Nanobody variants against the histidine kinase domain of Klebsiella pneumoniae CitA

Target, the kinase domain of the sensor histidine kinase CitA: AVQHEHRNLISTIAGLLFLKRYNQALELIQQQSESHQKVIDFIARNFQDNHLAGLLIGKYYRAKELGLELIFDPACFVDRLPTALSHNEWISIVGNLLDNAYNASLRQPQGSKQIECLINSDGQEVIIEIADQGCGIDEALRDRIFERGVTSSASKDHGIGLWLVRSYVEQAGGSIVVENNIPFGTIFTLYIPLTR

Starting nanobody, numbered sequentially along the chain: QVQLQESGGGLVQPGGSLRLSCAASGFTVDSIKMNWVRQAPGEGREWVSSIVGGGDEAYYADSVKGRFTIARDNVKNTLYLLMDSLKSDDTAVYYCARHFRPLPLPRIPLGSWGQGTQVTVSS

The predicted pose of the binder on its target:
């Protein structure tokens, strides 16, 4: 059901084409492009690293497939990334945090389906904040969520994803804080210096 | 640039009412979750209320539930906090914020919080 909005759109377009309603099909395609274009333009304007921008665009569409919404804070801005981390390590950090937020949101049916993302550089460090309104983290597990193999219920690589994030953040000389979101969910905040 | 500016505070007697306003510029108040947060003298920051982006769903701290109402006016790009049945314990500086953190941040991006408006409830 979560992935079906995209498939429903494609099925609707195919149906319109089958019925030879070409103008209506084209109009639907154009409306979908316009509804996303403002977000894509925001990402392109405010993130000067193409690898990060590409990741964020991909994660924006991934959220839509899951029935979620990735919301970018208007203060998002990054002109360069820390030199202590490769582009692949950056993709891993941000990707794993977003995937964790998506999974937590899907397991909390009473929470909002919005995930808020702030990535900002002040010239000294990059601040990453990813906030969900999902199931949250048991306080007894809060200090252990970064340990290798600790996971709440995931079947894939979830026990490794946060461990990798902490490992890369420490490699870059940064820090990571996890907090309960209000009224529901979790906030992960990372501080990664631009130079070491 | 992103900015938030609160107004509408003042001195009020217990049981009184106030309406706080938060004018936003550089973004629309409907686009992201918005929060009211307060800080009493000598105390930490306390979350008061939130309203979701793109909707009317609102949440309140137990200490204010039933007495306070969060709302926004998308035409004026303004967030409101309607406060009724005010008590002395409600005395604080009230902030409107895009972010609320239970713990202090070492650094907050510019425009995440306003400068605050003082509410004083005294007999």
């Amino acid at each position: 059901a979560v992935q079906h909005e995209h498939r429903n759109l494609i099925s609707t377009i195919a149906g319109l084409l089958f019925l030879k309603r070409y103008n209506q099909a084209l109009e639907l395609i154009q409306q979908q492009s316009e509804s996303h274009q403002k977000v894509i333009d925001f990402i392109a304007r405010n993130f000067q690293d193409n690898h990060l921008a590409g990741l964020l665009i991909g994660k924006y569409y991934r959220a839509k497939e899951l029935g979620l919404e990735l919301i970018f804070d208007p203060a998002c801005f990054v002109d360069r990334l820390p030199t202590a981390l490769s582009h692949n390590e950056w993709i891993s950090i941000v990707g794993n945090l977003l995937d964790n937020a998506y999974n937590a949101s899907l397991r909390q049916p009473q929470g909002s389906k919005q995930i808020e993302c702030l990535i900002n550089s002040d010239g000294q460090e990059v601040i990453i904040e990813i906030a969900d309104q999902g199931c949250g983290i048991d306080e007894a597990l809060r200090d252990r969520i970064f340990e290798r193999g600790v996971t709440s219920s995931a079947s894939k690589d979830h026990g490794i994803g946060l461990w990798l994030v902490r490992s890369y953040v420490e490699q870059a000389g940064g820090s990571i804080v996890v907090e309960n979101n209000i009224p529901f969910g979790t906030i992960f905040t990372l501080y990664i210096p631009l130079t070491r | 640039q992103v900015q938030l500016q609160e107004s509408g505070g003042g001195l009020v007697q217990p049981g009184g009412s106030l309406r706080l306003s938060c004018a936003a510029s550089g973004f629309t108040v409907d686009s992201i979750k918005m929060n009211w947060v307060r800080q009493a003298p000598g105390e930490g920051r306390e979350w008061v209320s939130s309203i979701v982006g793109g909707g009317d769903e609102a949440y309140y701290a137990d200490s204010v539930k039933g007495r306070f109402t969060i709302a926004r006016d998308n035409v004026k790009n303004t967030l409101y906090l309607l406060m009724d049945s005010l008590k002395s314990d409600d005395t604080a500086v009230y902030y409107c914020a895009r972010h609320f953190r239970p713990l202090p941040l070492p650094r907050i991006p510019l425009g995440s919080w306003g400068q605050g408006t003082q509410v004083t409830v005294s007999s």

All structures and binding outcomes here are computed predictions, not measurements.

1. If the binder is given G53->A, it will likely bind the target better. In CDR2, the glycine offers only a backbone hydrogen bond to target Q114. Alanine keeps that bond and rests its methyl group against target I71. This added hydrophobic contact plausibly explains the gain, although a few contacts disappear elsewhere, including the salt bridge from binder R107 to target D122. The mutation is carried forward in the working design.

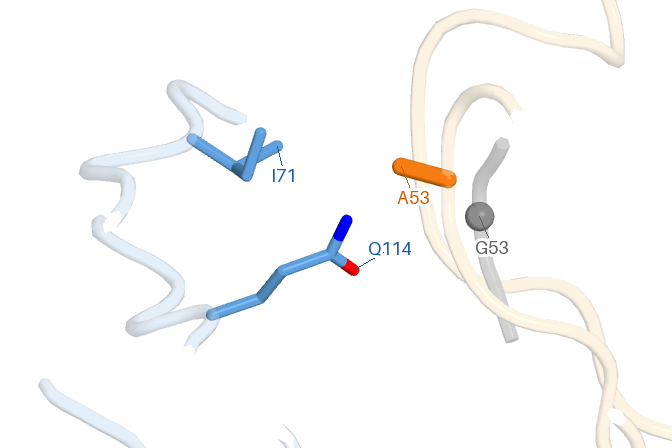
G53->A beside target I71 and Q114, with the old side chain in gray, the new one in orange and target residues in blue. Here and below, any dashes link polar atoms that lie close in one sampled model; the text follows the consensus of the predictions, so the two can differ.

2. The K33->Y/R101->K/R107->Q variant is predicted to bind far worse than the working design. Beforehand, K33 in CDR1 lies against target E116, while in CDR3, R101 forms salt bridges with target E129 and E179, and R107 forms one with E125. The candidate cannot be placed reliably on the target, so its new contacts are unknown. Removing two positive charges opposite an acidic surface may contribute, but no single mutation can be blamed, and none is kept.

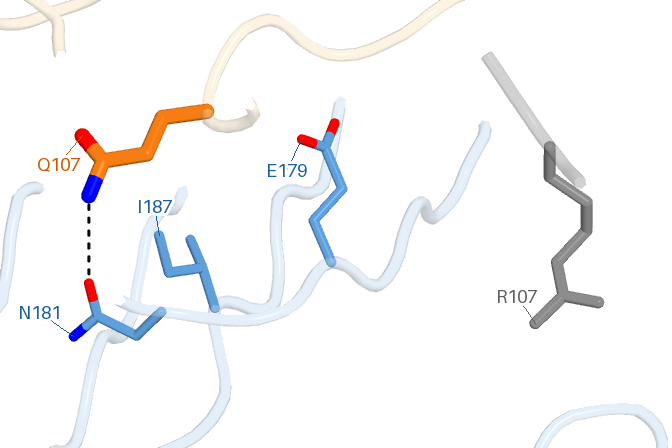
R107->Q with target E179, N181 and I187, the old binder overlaid on the new pose.

3. Computed for S31->Y/I32->W/A53->T: much weaker binding to the target. In the working design, S31 only grazes target I71, its CDR1 neighbor I32 fits against I71, D73 and P74, and A53 also meets I71. All three replacements are larger and would compete for the same patch, so crowding is a reasonable guess, though there is no trustworthy pose to check it against. The working design stays as it is.

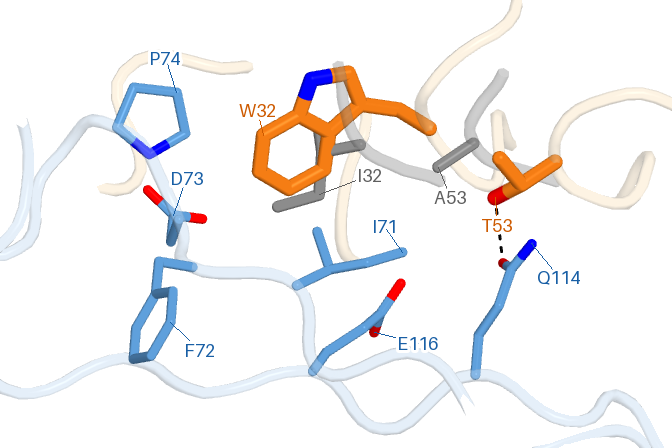
I32->W and A53->T with target I71, F72, D73, P74, Q114 and E116.

4. With R107->Y on the binder, predicted affinity roughly matches that of the working design. The arginine touches target Y191 and pairs with E125. Tyrosine instead lies against target L118, I127 and E129 and hydrogen bonds to E129, which loses its salt bridge to binder R101. The gains and losses appear to cancel, and the mutation is not kept.

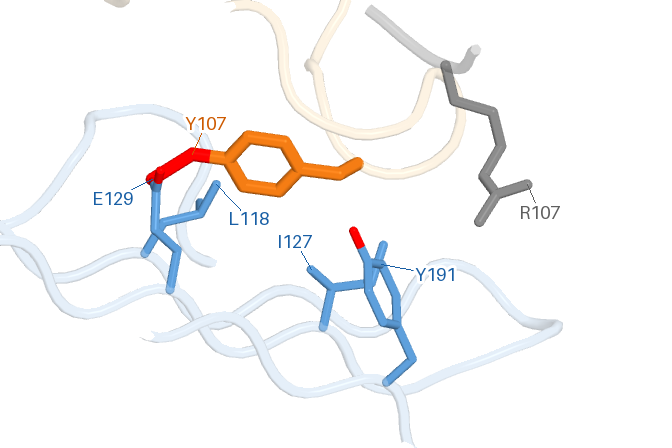
R107->Y with target L118, I127, E129 and Y191, the old binder overlaid on the new pose.

5. H99->K/P102->M/R107->V yields a binder expected to grip the target more firmly than the working design. All three positions are in CDR3. H99 hydrogen bonds to target D73 and E129, and lysine turns both interactions into salt bridges, as suits a positive charge between two carboxylates. M102 lies against target I182, as the proline does, while V107 gives up the arginine's contacts and finds no lasting partner. The lysine is the most tempting explanation, but this candidate cannot separate the three effects. All three mutations enter the working design.

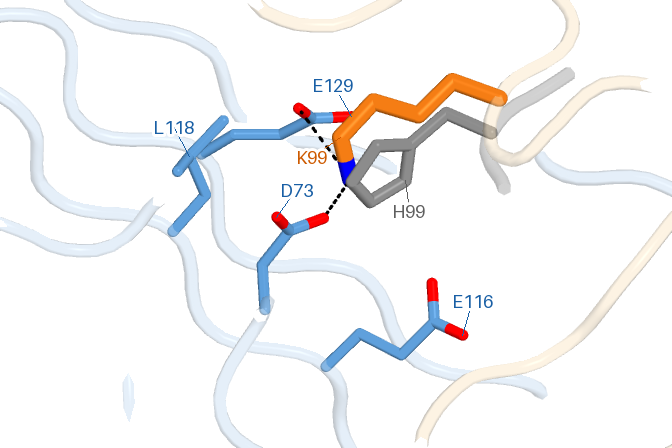
H99->K with target D73, E116, L118 and E129.

6. If V52->R/I108->L/L110->F is introduced, binding is predicted to stay about the same. In CDR2, V52 only brushes target S112 and Q114, whereas arginine forms a salt bridge with target E69. In CDR3, position 108 extends its contact from target I127 to N120, E125 and V126 as well, while position 110 loses its faint contact with L118 and I127. The extra contacts bring no net benefit, and the set is left out.

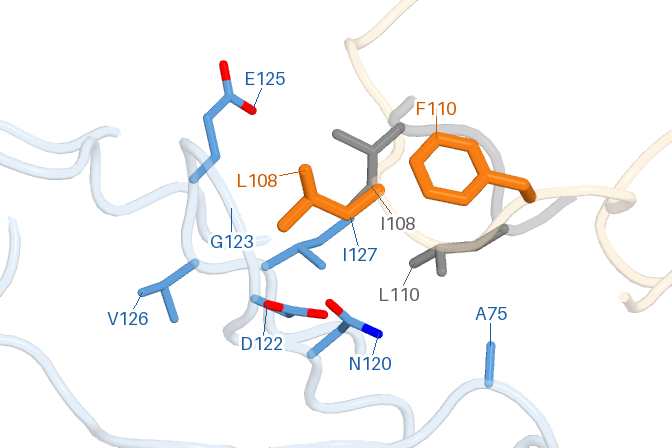
I108->L and L110->F with target A75, N120, D122, G123, E125, V126 and I127.

7. Given R101->E, the binder will likely bind the target worse. The arginine bridges target E129 and E179 and leans on I187. Glutamate still touches E179, but it loses both salt bridges and brings a negative charge close to E129. Repulsion from this acidic patch is the probable cause, and R101 stays.

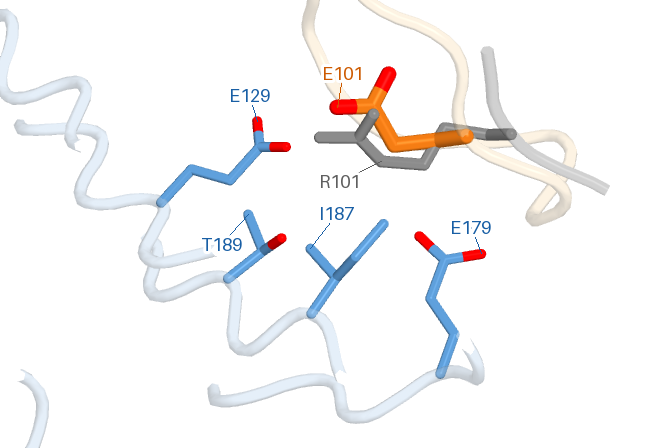
R101->E with target E129, E179, I187 and T189.

8. The V52->L/R101->S/I108->L variant is predicted to bind about as well as the working design. Serine replaces the arginine's salt bridges with a hydrogen bond to target E179. L52 remains in marginal contact, L108 leaves target I127 and just reaches E129, and the backbone of binder V107 gains a hydrogen bond to target Y191. Set beside the previous candidate, this suggests that avoiding a negative charge at 101 matters more than keeping a positive one, although the other mutations could be compensating. None is carried forward.

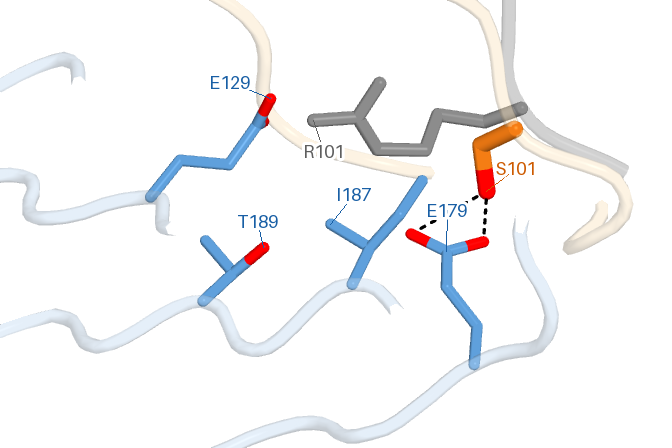
R101->S with target E129, E179, I187 and T189.

9. Computed for M102->P: weaker binding to the target. This reverses one mutation from candidate 5 on its own, so it indicates that the methionine contributes to the working design. Both residues touch target I182, and the contacts do not clearly explain the difference. Elsewhere, binder I32 loses contact with target D73 and binder P109 gains one with I127, so the more rigid proline may be altering how the loops sit. M102 stays.

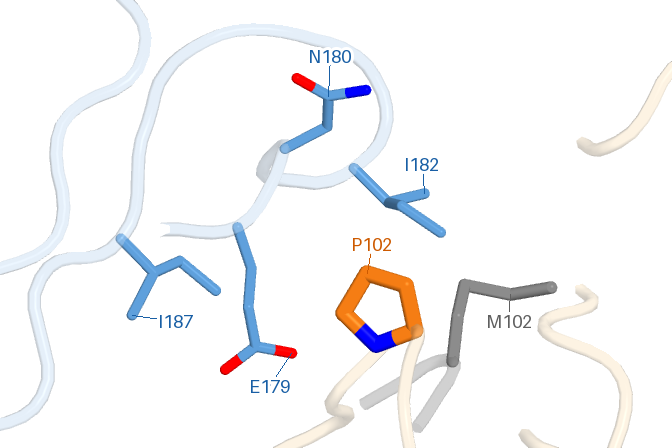
M102->P with target E179, N180, I182 and I187.

10. With L110->V on the binder, modelled affinity is about level with the working design. The leucine only skims target L118 and I127, and the shorter valine makes no consistent contact, so there seems to be little packing to lose. The salt bridge from binder R101 to target E179 also disappears without evident cost. The working design keeps L110.

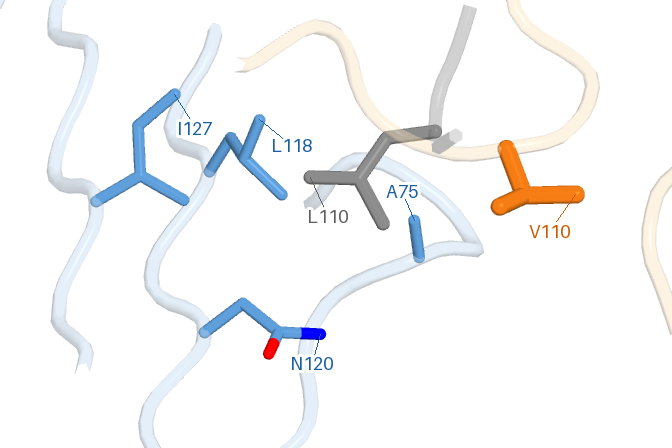
L110->V with target A75, L118, N120 and I127.

11. F100->M yields a binder predicted to hold the target about as firmly as the working design does. The CDR3 phenylalanine rests on target I182, which methionine hardly reaches, and binder R101 again loses its salt bridge to E179. Meanwhile, binder M102 gains contact with target E179, and L103 with V177 and T189, which may make up the difference. F100 is retained.

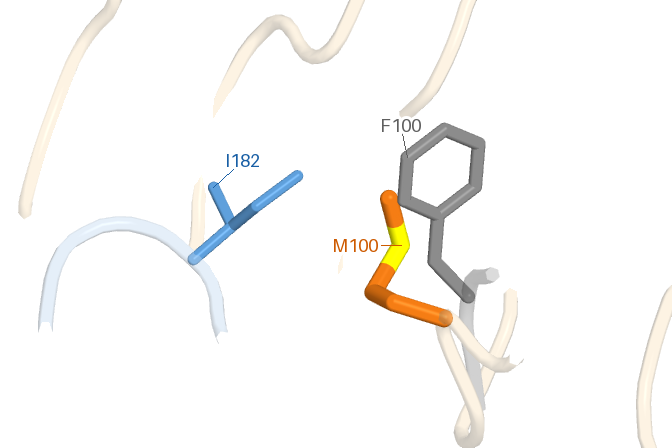
F100->M with target I182.

12. If V52->N is introduced, binding is expected to improve. Valine sits at the edge of target S112 and Q114 with no side-chain group that can hydrogen bond. Asparagine is similar in size, but its amide bonds to target S112 and Q133 while the residue settles against Q114. No other contacts change, so a better match to this polar patch is the likely reason. Arginine and leucine, tried here only alongside other mutations, make neither bond. N52 joins the working design.

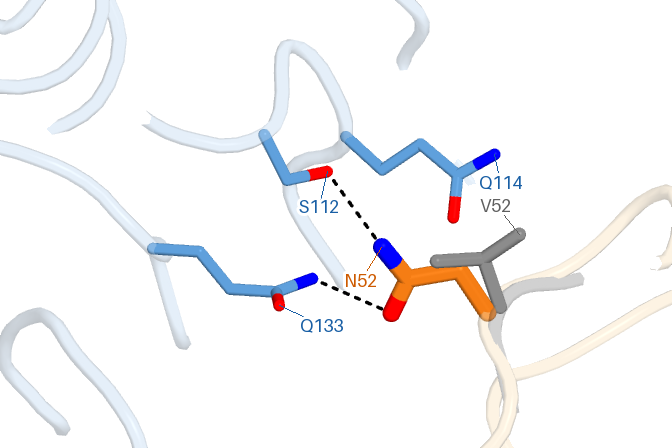
V52->N with target S112, Q114 and Q133.

13. If the binder is given L110->F, it will likely bind slightly worse. The leucine now just grazes target N120, while phenylalanine lies against A75. CDR3 picks up some contacts, but binder V2 and R98 both lose target P74, and I32 loses I71. The ring may nudge the binder off that patch, though the effect seems to depend on context, since candidate 6 carries the same mutation with no net change. L110 stays.

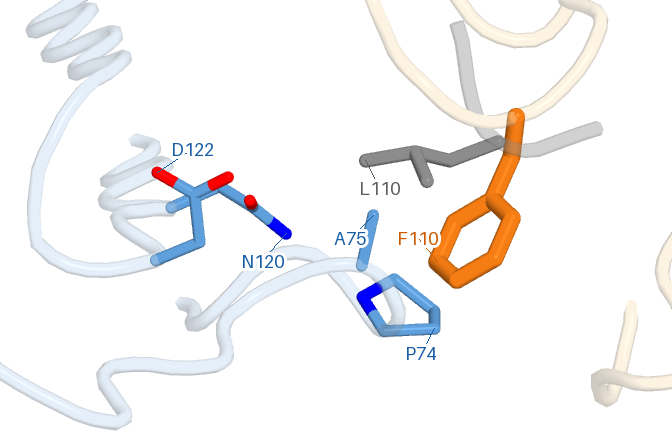
L110->F with target P74, A75, N120 and D122.

14. The L103->Y variant is modelled to bind about as well as the working design. Both CDR3 residues lie against target E179, and tyrosine adds a hydrogen bond to the backbone of V178. However, binder R101 loses its hydrogen bond to target T189 and its packing against E179, and binder V2 loses P74. It looks like an even trade, and the mutation is not kept.

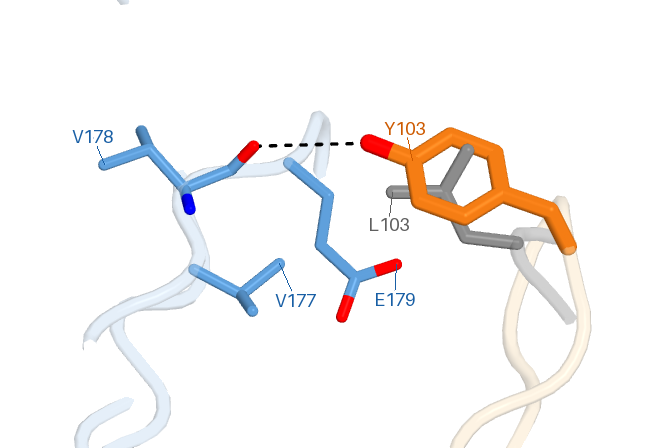
L103->Y with target V177, V178 and E179.

The best design overall is candidate 12, which carries V52->N/G53->A/H99->K/P102->M/R107->V. It is predicted to bind far better than the starting nanobody, with moderate confidence in the modelled interface.

Its sequence: QVQLQESGGGLVQPGGSLRLSCAASGFTVDSIKMNWVRQAPGEGREWVSSINAGGDEAYYADSVKGRFTIARDNVKNTLYLLMDSLKSDDTAVYYCARKFRMLPLPVIPLGSWGQGTQVTVSS

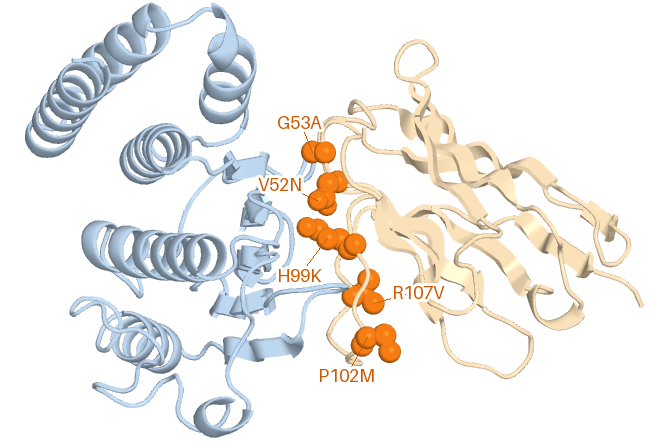
The whole final complex, with the target in pale blue, the binder in pale orange and side chains that differ from the start as orange spheres.

The predictions favor a binder that meets the target's acidic strands with positive or neutral polar side chains. In CDR3, R98 pairs with target D73, K99 with D73 and E129, and R101 with E129 and E179, though serine at 101 is tolerated in one combination. In CDR2, they favor a short hydrogen-bonding residue at 52, with asparagine reaching target S112 and Q133, and alanine over glycine at 53.

Hydrophobic contacts flank these charges. Binder V2, F27 and I32 cover the target patch around I71 and P74, while W47, Y59, F100 and M102 meet the target loop from I182 to F184. Methionine is preferred to proline at 102, whereas 100, 103, 107 and 108 accept some substitutions with little predicted change.

The predictions argue against a negative charge at 101 and, more mildly, an aromatic ring at 110. They most strongly disfavor two combinations: enlarging 31, 32 and 53 together, and replacing K33, R101 and R107 at once with a less positive set.